Nanobody replacements at a helical surface of a Bacillus histidine kinase

The nanobody covered the end of a long helix, a short helix after it and the adjoining loops, a surface of hydrophobic side chains bordered by charged and polar ones. The target was a Bacillus histidine kinase, possibly just one domain of it. All structures were modelled, and every effect on binding is a prediction drawn from them.

Target sequence: MNKWERMSQDSSFRQAYEAREKVLMDEAAKFAYAEQKGIEKGIEKGIEQGKIQLIRGMHKNGMPIEDIAKFTSLNIEEIRNILQA

Starting nanobody: QVQLVESGGGVVQPGRSLRLSCAASGSVSSIVGMGWYRQAPGKQRELVASINIPIYFINYADSVKGRFTISRDNSKNTMYLQMNSLKPEDTAVYYCYALALAPGTSSFTDLESYWGQGTQVTVSS

Numbering runs sequentially along each chain rather than by an antibody scheme, and residues are the binder's unless marked as the target's. Each step was made on, and compared with, the reference, meaning the best design up to that point.

Step 1. F57L+L99Y probably impaired binding. In the reference, F57 in CDR2 lay against target F71, T72 and S73, and L99 in CDR3 touched target M58. The variant could not be placed reliably, so losing a flat ring at 57 and adding bulk at 99 both remained possible causes.

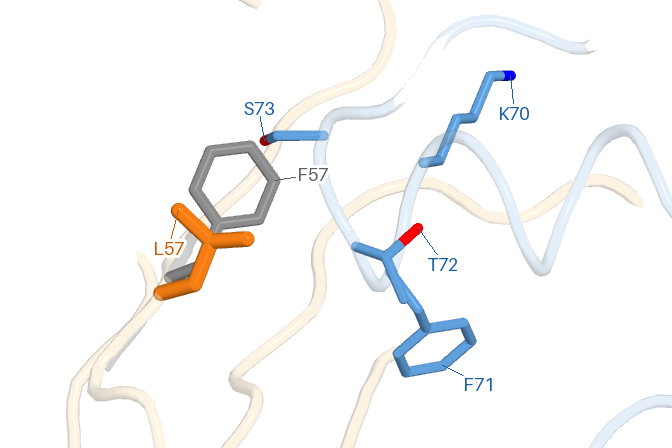
F57L beside target K70, F71, T72 and S73, with the old side chain gray, the new one orange and target residues blue. Here and below, any dashes link polar atoms that lie close in one sampled model; a bond that most other predictions lack is treated as absent in the text.

Step 2. On this prediction, N52S+D110N would leave binding about the same, so the reference stood. N52 in CDR2 had hydrogen-bonded to the backbone of target F71, which the shorter serine only grazed. In CDR3, the salt bridge from D110 to target K60 became a neutral hydrogen bond. I55 left target K51 and F57 left target F71, but N59 gained a hydrogen bond to the target K70 backbone, perhaps offsetting the losses.

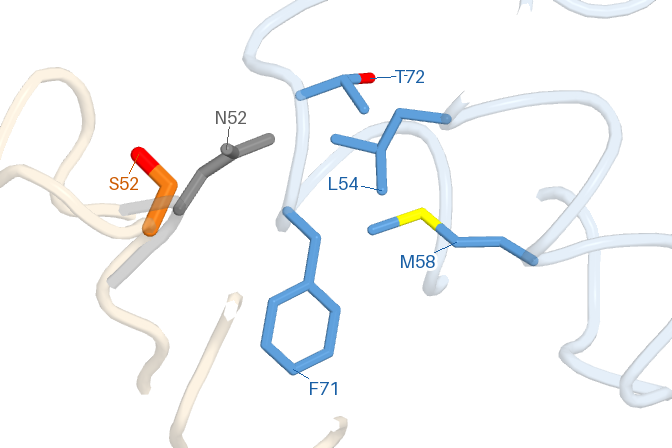
N52S near target L54, M58, F71 and T72.

Step 3. Following N52Y+L111F, the modelled complex showed greatly impaired binding. The reference used N52 for its hydrogen bond and L111 in CDR3 to cover target G57 and M58. Glycine lets a partner come close to the helix, and either new ring may have been too large for its site, but no dependable pose emerged to show this.

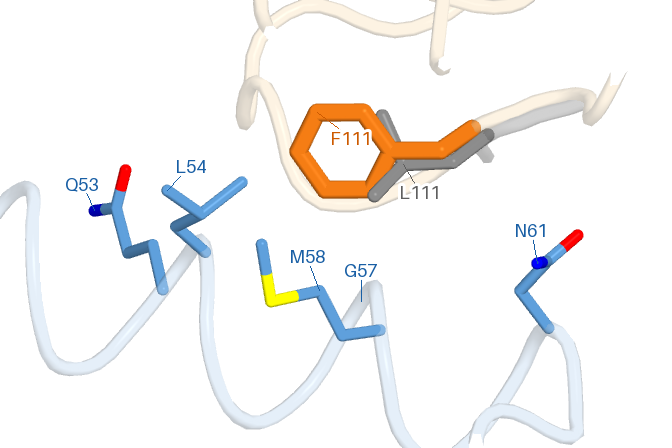
L111F, laid onto the earlier pose, near target L54, G57, M58 and N61.

Step 4. Carrying G33L+L99V, the binder formed a weaker predicted interaction than the reference. G33 in CDR1 had only brushed target F71. Leucine may have overfilled that gap, or valine fallen short of target M58, which L99 had reached; the variant's placement was too uncertain to tell.

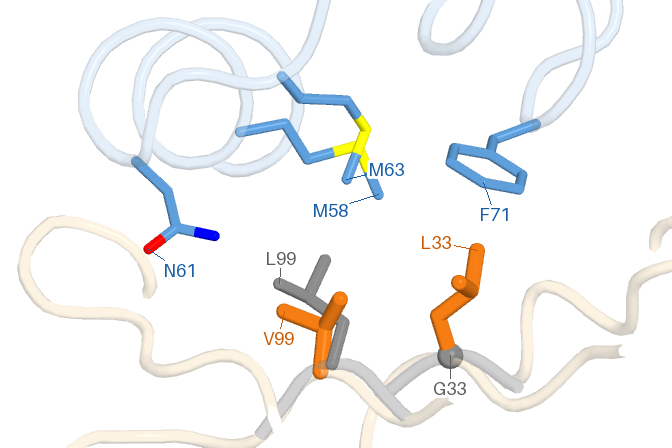
G33L+L99V near target M58, N61, M63 and F71.

Step 5. The computed verdict on G33A+F108Y was beneficial, and this variant became the reference. The methyl group of A33 made the contact with target F71 that glycine had nearly missed, plausibly filling a small hydrophobic gap. Y108 in CDR3 kept an aromatic ring against target Q53 and L54 but lost target G50. Neither replacement was tested alone.

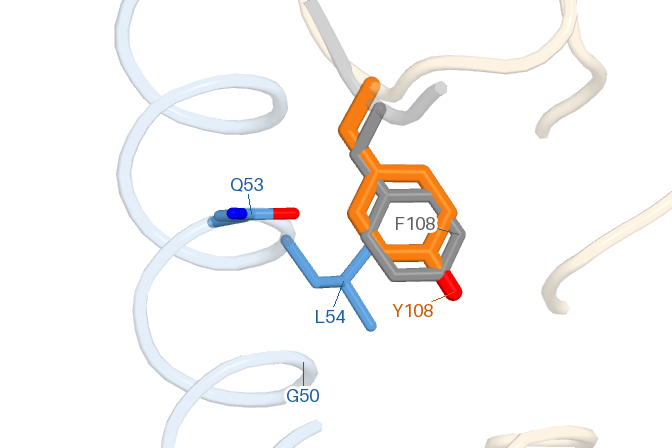
F108Y beside target G50, Q53 and L54.

Step 6. The predicted interaction of the V32Y+A33L variant lost much strength against the reference. In CDR1, V32 had skimmed target L54 and A33 had rested on target F71, whereas the variant found no convincing pose. Leucine at 33 had now appeared in two weaker designs, suggesting room for only a small side chain, although Y32 could also have interfered.

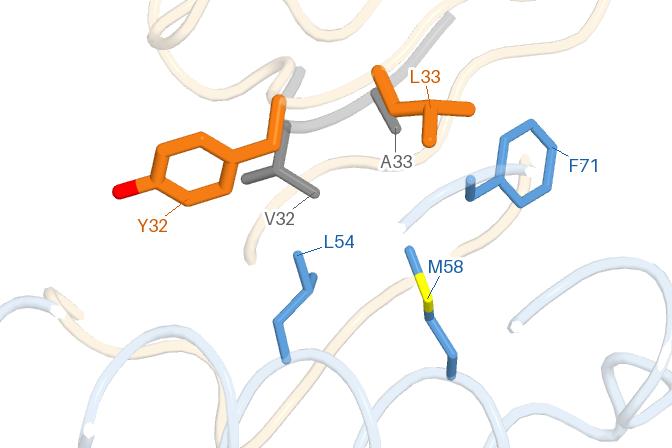
V32Y+A33L near target L54, M58 and F71.

Step 7. L99Q+L111S probably impaired binding severely. Both leucines had contacted target M58, and L111 had also covered target G57 and hydrogen-bonded through its backbone to target N61. The new contacts could not be established, but polar side chains would be expected to cover this hydrophobic patch poorly.

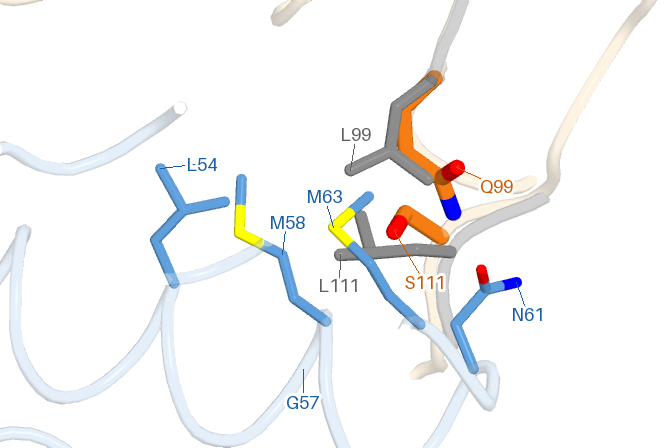
L99Q+L111S, laid onto the earlier pose, near target L54, G57, M58 and N61.

Step 8. On this prediction, P54V+F57Y would make binding stronger, and the pair was carried forward. P54 in CDR2 had made no consistent contact, whereas valine reached target L54. Y57 kept the ring's contacts with target F71, T72 and S73. Y108 regained target G50, while framework L47 lost target D67. Added hydrophobic contact may have helped, though the credit could not be divided.

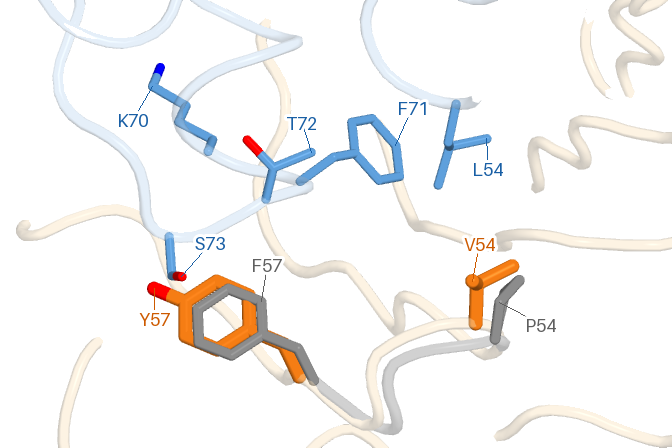
P54V+F57Y near target L54, F71, T72 and S73.

Step 9. Following Y57F+Y108P, the modelled complex bound far less well. The restored F57 touched the same residues as tyrosine, while P108 kept target Q53 and L54 but lost target G50. L47 regained target D67, and T109 met target Q53 but lost its backbone hydrogen bond to target K60. Proline, lacking an aromatic face and restricting the backbone, may have distorted CDR3.

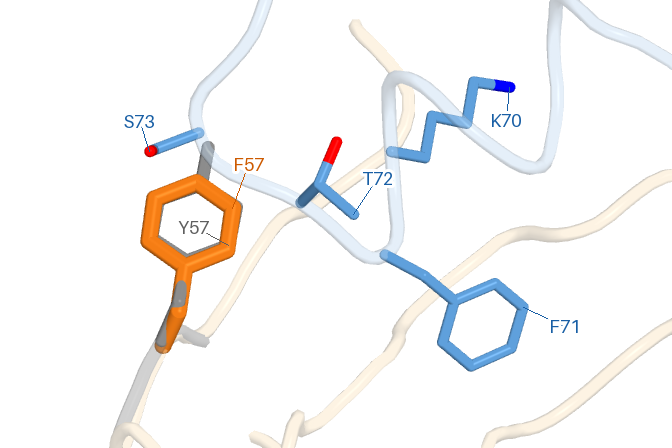
Y57F beside target K70, F71, T72 and S73.

Step 10. Carrying Y108W+E112G, the binder formed a much weaker predicted interaction than the reference. W108 retained target Q53 and L54 but not target G50, and position 112 in CDR3 remained at the fringe of target N61. The hydrogen bond from T109 to target K60 again disappeared. A larger ring or a more flexible backbone could have shifted the loop.

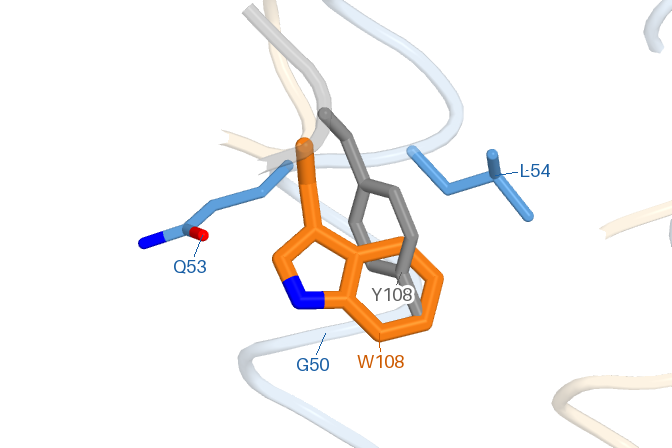
Y108W beside target G50, Q53 and L54.

Step 11. The computed verdict on L111I+S113R was strongly detrimental. L111 had lain over target G57 and M58, and S113 in CDR3 had hydrogen-bonded to target N61. No trustworthy pose was obtained. Isoleucine branches closer to the backbone than leucine and arginine is far longer than serine, so either might have spoiled a close fit.

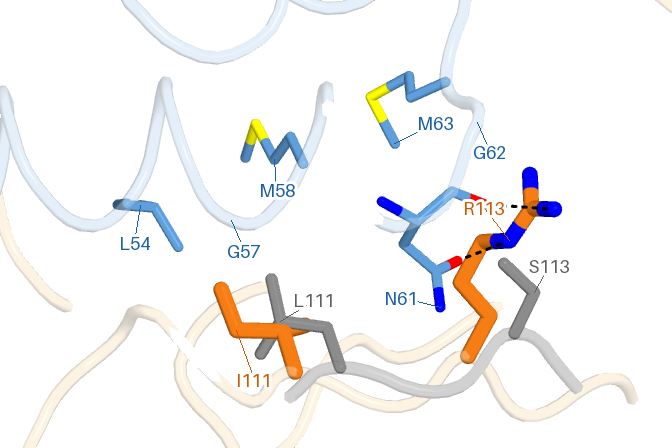
L111I+S113R near target G57, M58, N61 and M63.

Step 12. The predicted interaction of the Y97R+S113R variant fell far below that of the reference. Y97 in CDR3 had contacted target M63 and F71, hydrophobic partners poorly suited to a charged group, and the serine that bonded to target N61 was again replaced. With the pose unresolved, neither arginine could be singled out.

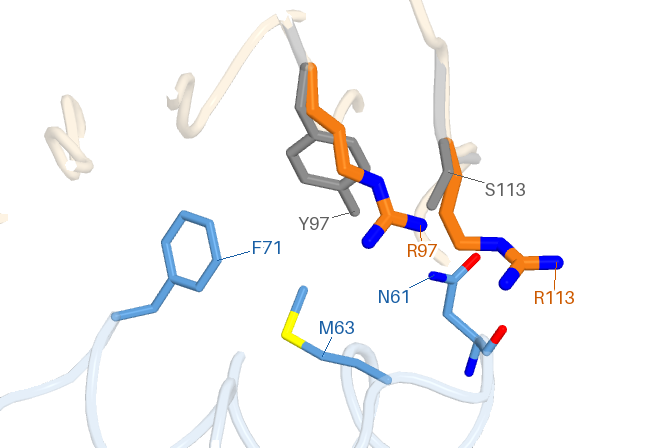
Y97R+S113R, laid onto the earlier pose, near target N61, M63 and F71.

Step 13. L111Q+S113H probably weakened binding greatly. It placed a polar amide where leucine had covered target G57 and M58, and a ring where serine had bonded to target N61. Like every variant that altered L111, this one could not be positioned with confidence, suggesting a need for both the shape and the hydrophobicity of leucine.

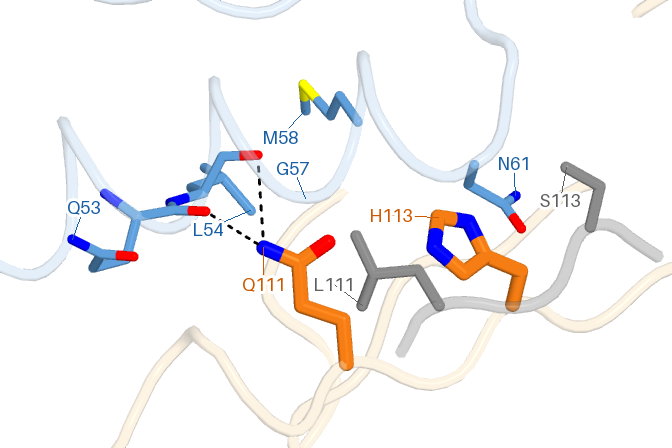
L111Q+S113H near target L54, G57, M58 and N61.

Step 14. On this prediction, I55F+Y56R would strengthen binding, and the variant became the reference. I55 in CDR2 had touched target K51 and T72, whereas F55 spread along the long helix over target I47, G50, K51 and L54. Position 56 made no lasting contact before or after. Y57 left target F71 but gained contact and a hydrogen bond with target K51, and L47 regained target D67. V54 lost target L54, and Y108 lost target G50. The broad phenyl ring offered a plausible explanation, although an indirect effect of R56 was not excluded.

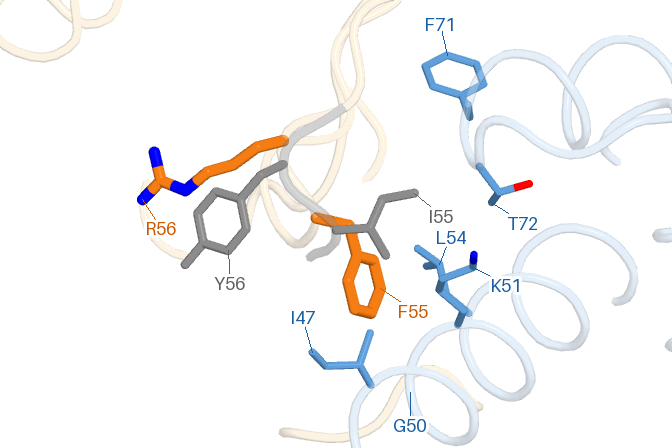
I55F+Y56R near target I47, G50, K51, L54, F71 and T72.

Step 15. Following S50A+N52W, the modelled complex showed sharply impaired binding. Position 50 in CDR2 still touched target F71. W52 traded asparagine's hydrogen bond to the target F71 backbone for contact with target K51, L54 and T72. V32 reached target L54, but T109 lost its bond to target K60. The bulky ring may have displaced the binder despite adding contacts.

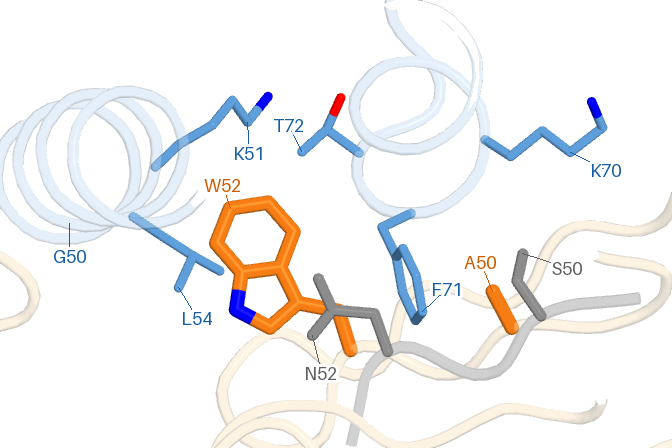
S50A+N52W near target K51, L54, F71 and T72.

Step 16. Carrying N59Q+S113Q, the binder formed a far weaker predicted interaction than the reference. Q59 in CDR2 still touched target K70, but its hydrogen bond moved from that residue's backbone to target S73. Q113 lay against target N61 and bonded to its backbone. Y108 gained target G50 and T109 gained target Q53, while L111 lost target M58. The longer side chains may have eased the binder off that hydrophobic patch.

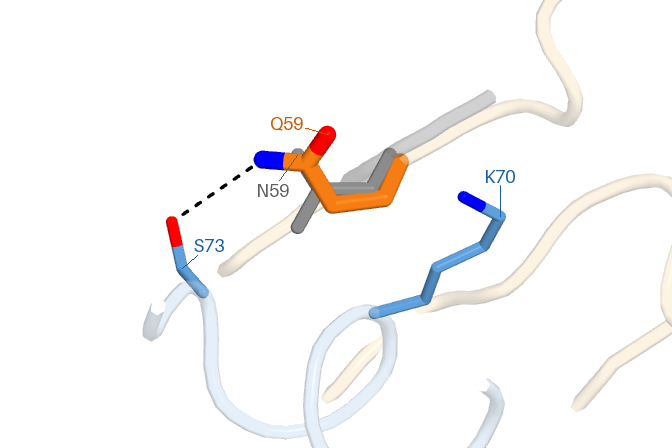
N59Q beside target K70 and S73.

The best design was that of step 14, carrying G33A+P54V+I55F+Y56R+F57Y+F108Y. It was predicted to bind far better than the start, with moderate confidence in the modelled interface.

Final nanobody: QVQLVESGGGVVQPGRSLRLSCAASGSVSSIVAMGWYRQAPGKQRELVASINIVFRYINYADSVKGRFTISRDNSKNTMYLQMNSLKPEDTAVYYCYALALAPGTSSYTDLESYWGQGTQVTVSS

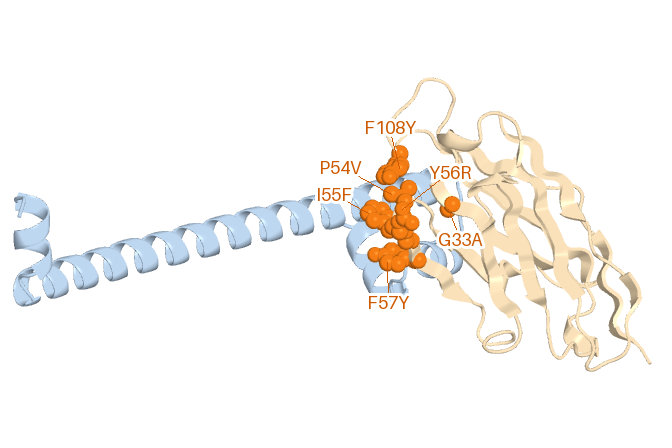
The final complex, with the target pale blue, the binder pale orange and side chains that differ from the start as orange spheres.

The predictions favored close hydrophobic cover of this target, although paired replacements left each individual preference an inference. Target F71 was best surrounded by a small A33, by L47 and S50, and by aromatic Y97, which also met target M63. Target M58 suited leucines at 99 and 111. The long helix favored aromatic rings, with F55 over target I47, G50, K51 and L54, and Y108 against target Q53 and L54.

Around these, the favored design paired framework Y37 with target D67, Y57 with target K51, N52 and N59 with the backbones of target F71 and K70, and a small S113 with target N61. Target K60 engaged the T109 backbone and D110, whose charge appeared dispensable in step 2. The predictions disfavored bulky residues at 33, 52 and 113, polar or reshaped side chains at 99 and 111, arginine at 97, and proline or tryptophan at 108, and they weighed against changes that broke the bond between T109 and target K60.